The target is the lipoprotein-releasing system ATP-binding protein LolD, from Archaea.

Target sequence: MAEYILEIKDLHKKYDEGTSTEVHALRGLSLTVKKGEMIAIMGPSGCGKSTLLNMIGGLDKFTSGELYINGNEINTLSDNAMSEFRAFNLGFIFQLFNLFDFLSATQNVMVPLLIQRIPKSRAQRQAELLLRELGLGGHLDHTSSQLSGGQQQRVAIARSLVTQPSILLGDEPTGDLDSSTASDIVSLFRRINLENKQTLVLVTHNQWIADHCDRTIRMSDGRVIDDGLGGKINDN

Starting binder sequence: MSLFEKRIKAYGEVFEELNIDPSDEKSAEQVARYFAFHLFFPFSESASLEEIKEKIEKQKELIREIFEELR

The predicted pose of the binder on its target:
Amino acid sequence: MAEYILEIKDLHKKYDEGTSTEVHALRGLSLTVKKGEMIAIMGPSGCGKSTLLNMIGGLDKFTSGELYINGNEINTLSDNAMSEFRAFNLGFIFQLFNLFDFLSATQNVMVPLLIQRIPKSRAQRQAELLLRELGLGGHLDHTSSQLSGGQQQRVAIARSLVTQPSILLGDEPTGDLDSSTASDIVSLFRRINLENKQTLVLVTHNQWIADHCDRTIRMSDGRVIDDGLGGKINDN
Amino acid sequence: MSLFEKRIKAYGEVFEELNIDPSDEKSAEQVARYFAFHLFFPFSESASLEEIKEKIEKQKELIREIFEELR
């Protein structure tokens, strides 16, 4: 019974290590996230937020340290095991939606289920149910060109949730939305978090999003400088 | 080219080979970006585009089956 769904210990990431162009993007970062937390990660441009999100998402390998998701040390997973782990445990919401614009809302939400080898008819029923729950019951057959930006983001959220991931990751998930639409999406995230005990980790520069989260983690120069728990990080 | 950019390019080439019809270059990139996340294998940052393409080739049949199911 792990208390933390995400646990990061002394994580380092260097690019071009040992060369004159070496960049030390993460500099001994430690961080914990409890199951069911909704957290924001904030910091100035270039502080390592996107690098950290890529490490959590298993999109890039870190140089040293430990990273556990749901009790699994991801650095020890084989390539195939990591690919399977992402498919079943991680959901990702992109700033630019990344919907397949030639697929309907339902078809977009079906894709991750088909990756999991779920039969088409079951994938379709699950996708439609989730889209109705997110207020898109009137838009099941619509493609991206027939959806507003907020509706497109709701489709992307449905797509990321349909596999019931352990952690939902967001990279500036309202960055392309106007303020009222962004507010609606943040309210949706909070509802998903509260109703499903869904863990969310959102990288954002938007303080209003951070204000709706359980805590804000602040980064600078590849380090966590405030973990939002009201005290110093151990061993700082 | 970053590792993530190499993955996007490699998936884009798979889509071209499979005649998955992107409505334009932006749409093809967005589809490739999604698959780069969900089907991606971790590589070292020094991995070449060719090494990445070789690994992704093993996923080509799955990608084809998904889009045939959706037609």

Nothing here rests on binding measurements; every structure and outcome is a computed prediction.

## Variant 1: F37T and E45S

If F37T and E45S were made, binding would probably improve. In the binder's second helix, Thr37 still packs against target Leu59, Phe92 and Phe94. It gives up phenylalanine's packing on target Arg86 but keeps the backbone hydrogen bond, so a large ring seems unnecessary. In the following loop, Ser45 stays on target Tyr15, shedding both a salt bridge to Lys13 and a like-charge approach to Asp16. Either replacement could be responsible, and this becomes the parent sequence.

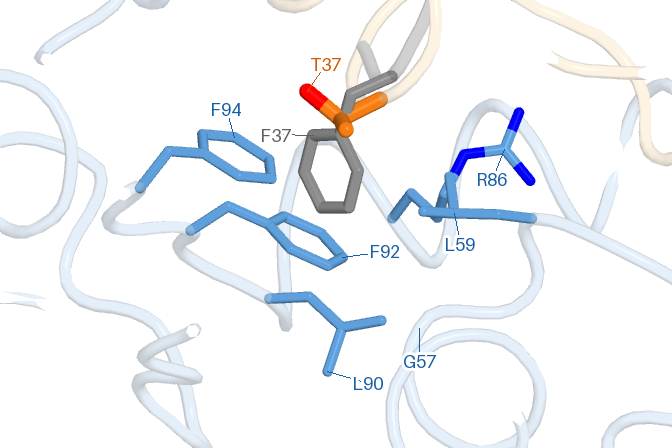
F37T near target Leu59, Arg86, Phe92 and Phe94, with the old side chain gray, the new one orange and target residues blue. These views use one predicted model apiece and draw its polar contacts as dashes; some don't hold up in repeat predictions, and the text doesn't count them.

## Variant 2: Q30S, T37Q and F41E

For Q30S, T37Q and F41E, the predicted result is a loss relative to the parent sequence. Gln37 keeps threonine's contacts, but Ser30, earlier in that helix, loses a hydrogen bond to the backbone of target Leu96. Glu41 trades loop packing on target Asp79, Asn80 and Ser83 for a backbone hydrogen bond to Ser83. Shortening residue 30 may cost something, as may bringing an acid near target Asp79.

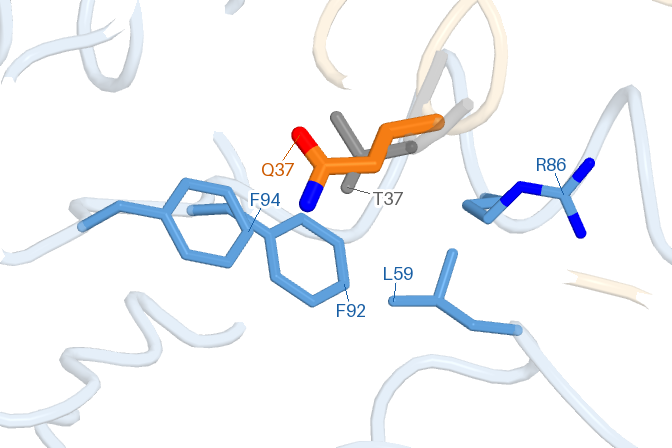
T37Q beside target Leu59, Arg86, Phe92 and Phe94.

## Variant 3: L39M and F67Y

Once L39M and F67Y are made, the modelled interaction is undermined. Loop residue Met39 still rests on target Ile115 and picks up a backbone hydrogen bond to Arg86, while binder Phe40 loses one. In the third helix, Tyr67 retains target Phe102 but loses Phe100. Its hydroxyl may sit poorly in this nonpolar patch.

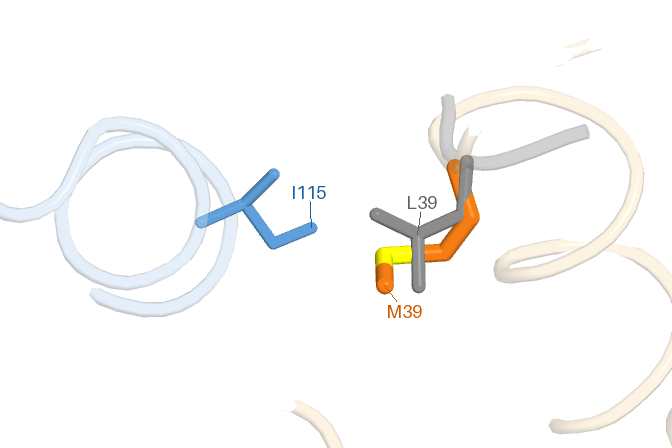
L39M beside target Ile115.

## Variant 4: E16K, H38Q and S44D

With E16K, H38Q and S44D, the binder would probably hold the target better. Binder His38 only grazes target Phe92, whereas Gln38 packs on Ile115. Binder residues 16, in the first helix, and 44, in the loop, make no lasting target contact before or after. The first helix also gains packing, through Phe4 and Arg7 on target Leu59 and Phe15 on target Phe100. The credit cannot be divided, and all three replacements enter the parent sequence.

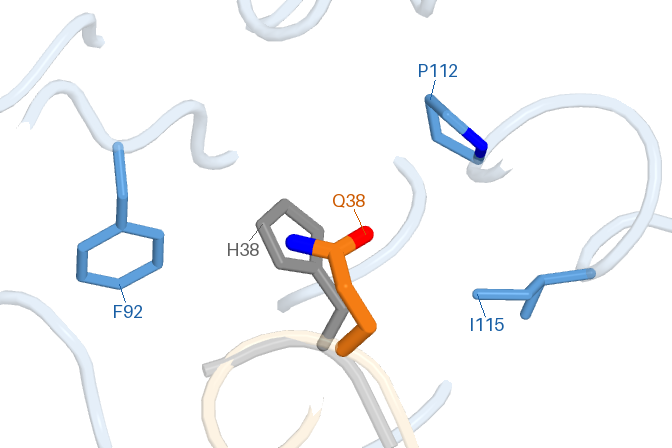
H38Q among target Phe92, Pro112 and Ile115.

## Variant 5: Y34L and L70F

Pairing Y34L with L70F gives a large predicted loss in binding. Leu34, in the second helix, keeps tyrosine's partners, target Phe100 and Arg159. Near the binder's C-terminus, Phe70 keeps leucine's packing on target Leu103, Gln107, Met110 and Leu114 and adds Val111, but loses the backbone hydrogen bond to Gln107. Binder Ser23 also releases target Asp101. The bulkier ring may shift the binder, though these contacts hardly explain so large a drop.

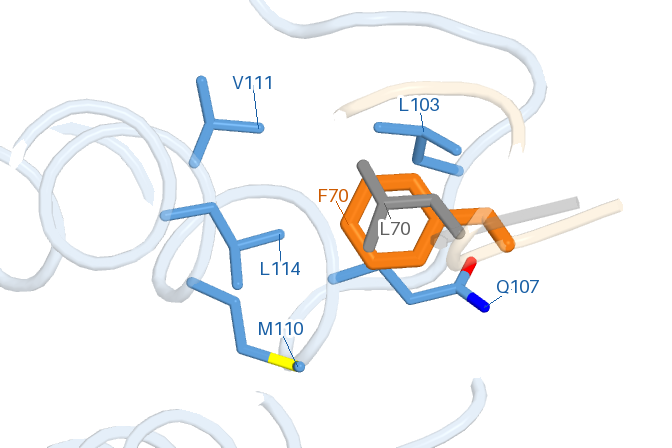
L70F against target Leu103, Gln107, Met110, Val111 and Leu114.

## Variant 6: F4Q, S23D and L70D

After F4Q, S23D and L70D, the interaction is predicted to weaken. All three positions lose their partners: Gln4 leaves target Leu59, Asp23 forfeits serine's hydrogen bonds to target Asp101, and Asp70 abandons leucine's patch. Plausibly, one new carboxylate is repelled by Asp101 and the other is too costly to bury.

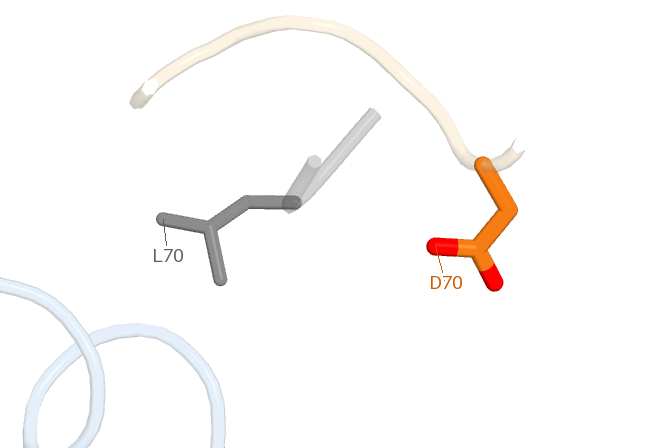
L70D, with the old binder overlaid on the new pose and no target residue near enough to draw.

## Variant 7: Q30H and F67Y

If Q30H and F67Y were made, binding would probably be badly compromised. His30 keeps target Asn98 but loses glutamine's packing on Leu96, and Tyr67 again loses target Phe100. Binder Phe15 and Ile20 also come off target Phe100 and Phe102, respectively, suggesting that the cluster around these rings loosens.

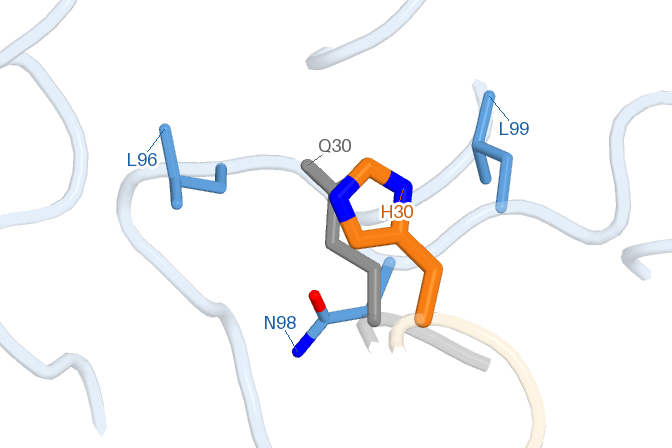
Q30H near target Leu96, Asn98 and Leu99.

## Variant 8: Q30V and F43L

The Q30V and F43L variant falls below the parent sequence in predicted binding. Val30, like serine and histidine, touches target Asn98 but misses Leu96, perhaps lacking glutamine's flexible reach. In the loop, Leu43 keeps target Met82 and a backbone hydrogen bond to Asp79, but loses phenylalanine's packing on Gly58, Asp60 and Lys61. Neither replacement can be blamed alone.

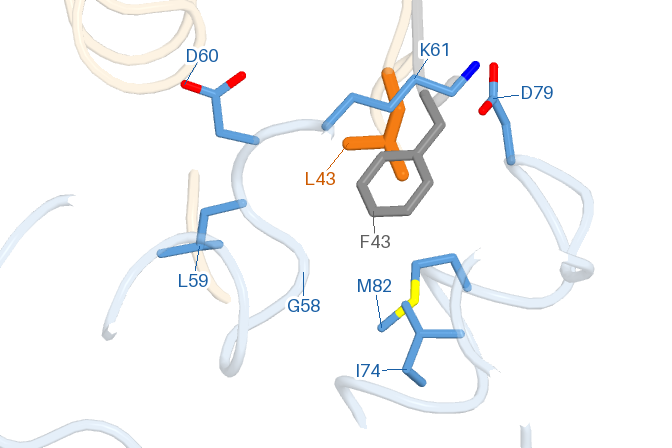
F43L near target Gly58, Asp60, Lys61, Asp79 and Met82.

## Variant 9: D21P, P42A and L70F

Once D21P, P42A and L70F are in place, the computed interaction is weaker. Binder loop positions 21 and 42 only brush the target with either side chain, although exchanging prolines could alter backbone flexibility. Phe70 again gains target Val111 and loses the hydrogen bond to Gln107. The repetition suggests that leucine fits better, although L70F always has company.

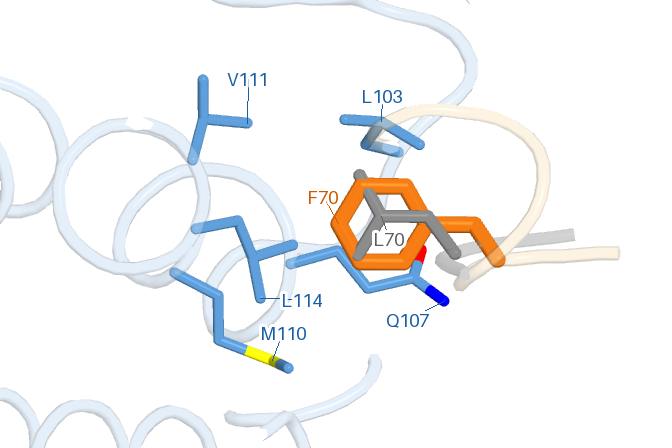
L70F beside target Leu103, Gln107, Met110, Val111 and Leu114.

## Variant 10: Y34E, T37M and F40Q

With Y34E, T37M and F40Q, binding would probably suffer greatly. Glu34 forms a salt bridge with target Arg159 but loses tyrosine's packing on Phe100. Met37 keeps threonine's partners, and Gln40 packs on target Ser83, which Phe40 only skims. Binder Ser23 and Ser27 each lose a hydrogen bond to target Asp101. The new ion pair seems poor compensation for these losses.

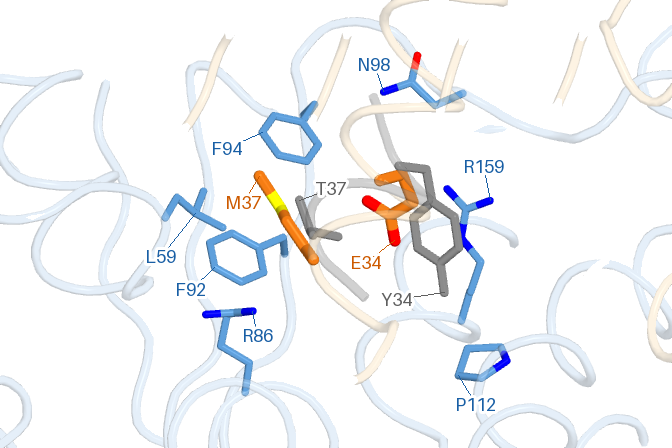
T37M and Y34E near target Leu59, Phe92, Phe94 and Arg159.

## Variant 11: L3E, R33N and F43V

For L3E, R33N and F43V, predicted binding is about level with the parent sequence, which stays. Binder residue 3 is peripheral either way, Asn33 packs on target Asn98 where arginine lay on Phe94, and Val43 makes no lasting contact. The contacts of binder Phe43 may therefore be dispensable, unless other changes offset their loss.

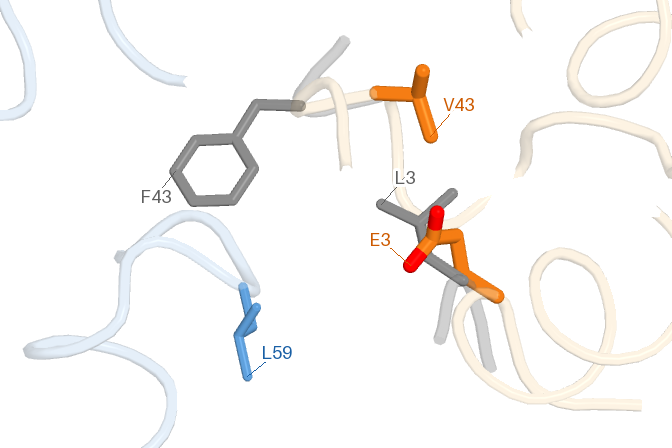
F43V and L3E, with target Leu59 drawn and the old binder overlaid on the new pose.

## Variant 12: Y34M and A36R

Once Y34M and A36R are made, the modelled interaction is undermined. Met34 lies along target Asn98 to Asp101, keeping Phe100 but leaving Arg159. Binder residue 36 stays marginal, grazing target Phe94 instead of Leu59, while the first helix loses packing on Leu59 and Phe100. A flexible methionine may seat the binder less well than tyrosine's ring.

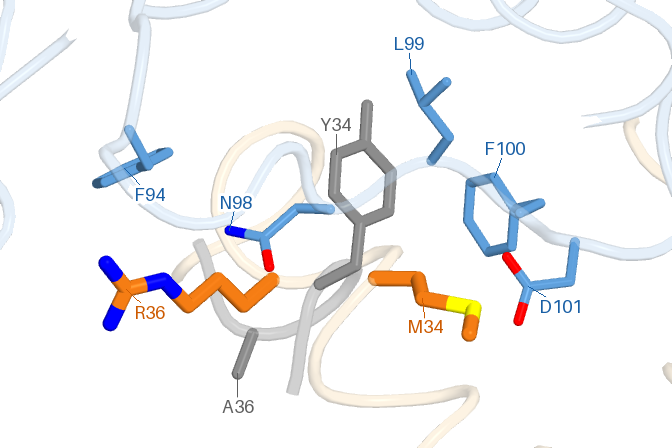
Y34M and A36R near target Phe94 and Asn98 to Asp101, with the old binder overlaid on the new pose.

## Variant 13: V31I and Y34R

If V31I and Y34R were made, binding would probably drop sharply. Ile31 packs on target Phe100 just as valine does. Arg34 leaves target Phe100 and Arg159 for packing on Asn98, a hydrogen bond to the Leu99 backbone and a salt bridge with Asp101. Every variant lacking Tyr34 has done worse, which suggests that the ring itself matters, although none isolates it.

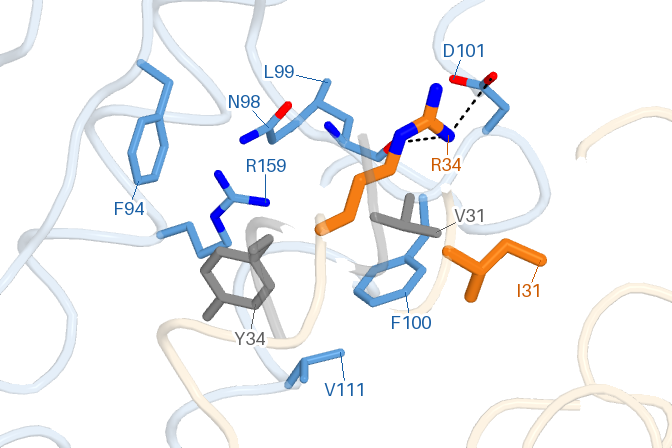
Y34R and V31I near target Asn98, Leu99, Phe100, Asp101 and Arg159.

## Variant 14: F41V and F43V

The F41V and F43V variant shows a predicted gain over the parent sequence. Val41 loses the backbone hydrogen bond to target Ser83 and has no lasting contact. Val43 gives up phenylalanine's packing, and its backbone hydrogen bond moves from target Asp79 to Lys61. The contacts do not explain the gain; perhaps compact, β-branched residues settle this loop against a largely polar surface. Both replacements join the parent sequence.

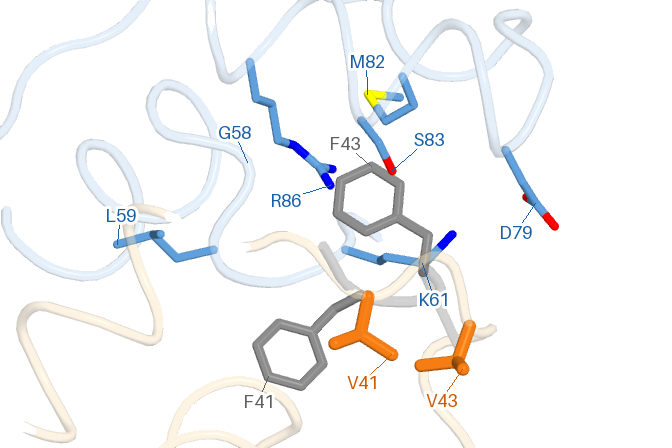
F43V and F41V near target Lys61, Asp79, Met82 and Ser83.

## Variant 15: V43L and E69N

After V43L and E69N, the interaction is expected to weaken. Leu43 loses the backbone hydrogen bond to target Lys61 and only grazes Lys61 and Asp79. In the third helix, Asn69 keeps its backbone hydrogen bond to target Lys120 but removes a negative charge near that lysine. Either change could matter, though both variants carrying Leu43 fare worse.

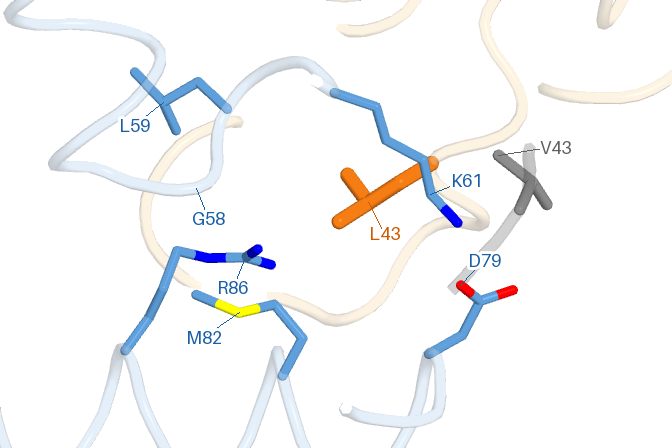
V43L near target Lys61, Asp79 and Met82.

## What the target wants

The best design is variant 14, carrying E16K, F37T, H38Q, F41V, F43V, S44D and E45S. It is predicted to bind far better than the starting binder, with a confidently modelled interface.

Final sequence: MSLFEKRIKAYGEVFKELNIDPSDEKSAEQVARYFATQLFVPVDSSASLEEIKEKIEKQKELIREIFEELR

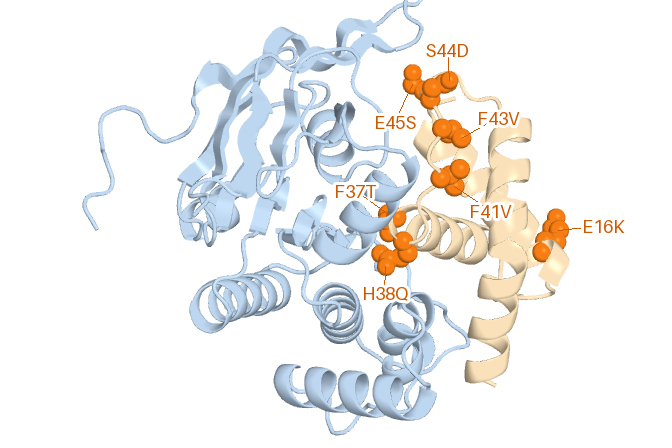
The final complex, with the target pale blue, the binder pale orange and side chains that differ from the start as orange spheres.

The predictions favor nonpolar cover for target Phe100 and Phe102, supplied by binder Phe15, Ile20, Val31, Phe35 and Phe67, with Tyr34 spanning target Phe100 and Arg159. They favor leucine at binder position 70, which with Ile66 covers the surface around target Leu114, and a compact Thr37 against target Leu59, Phe92 and Phe94. Among the binder's polar residues, Ser23 and Ser27 hydrogen-bond to target Asp101, Gln30 reaches target Leu96, Gln38 rests on target Ile115 and Glu65 pairs with target Arg117. In the binder's loop, valines at 41 and 43 are preferred to phenylalanines.

Since replacements always come in groups, the cautions are inferences: avoid replacing binder Tyr34 or Gln30, even for a salt bridge at 34, and avoid tyrosine at 67, phenylalanine or aspartate at 70, leucine at 43, and acids facing target Asp79 or Asp101.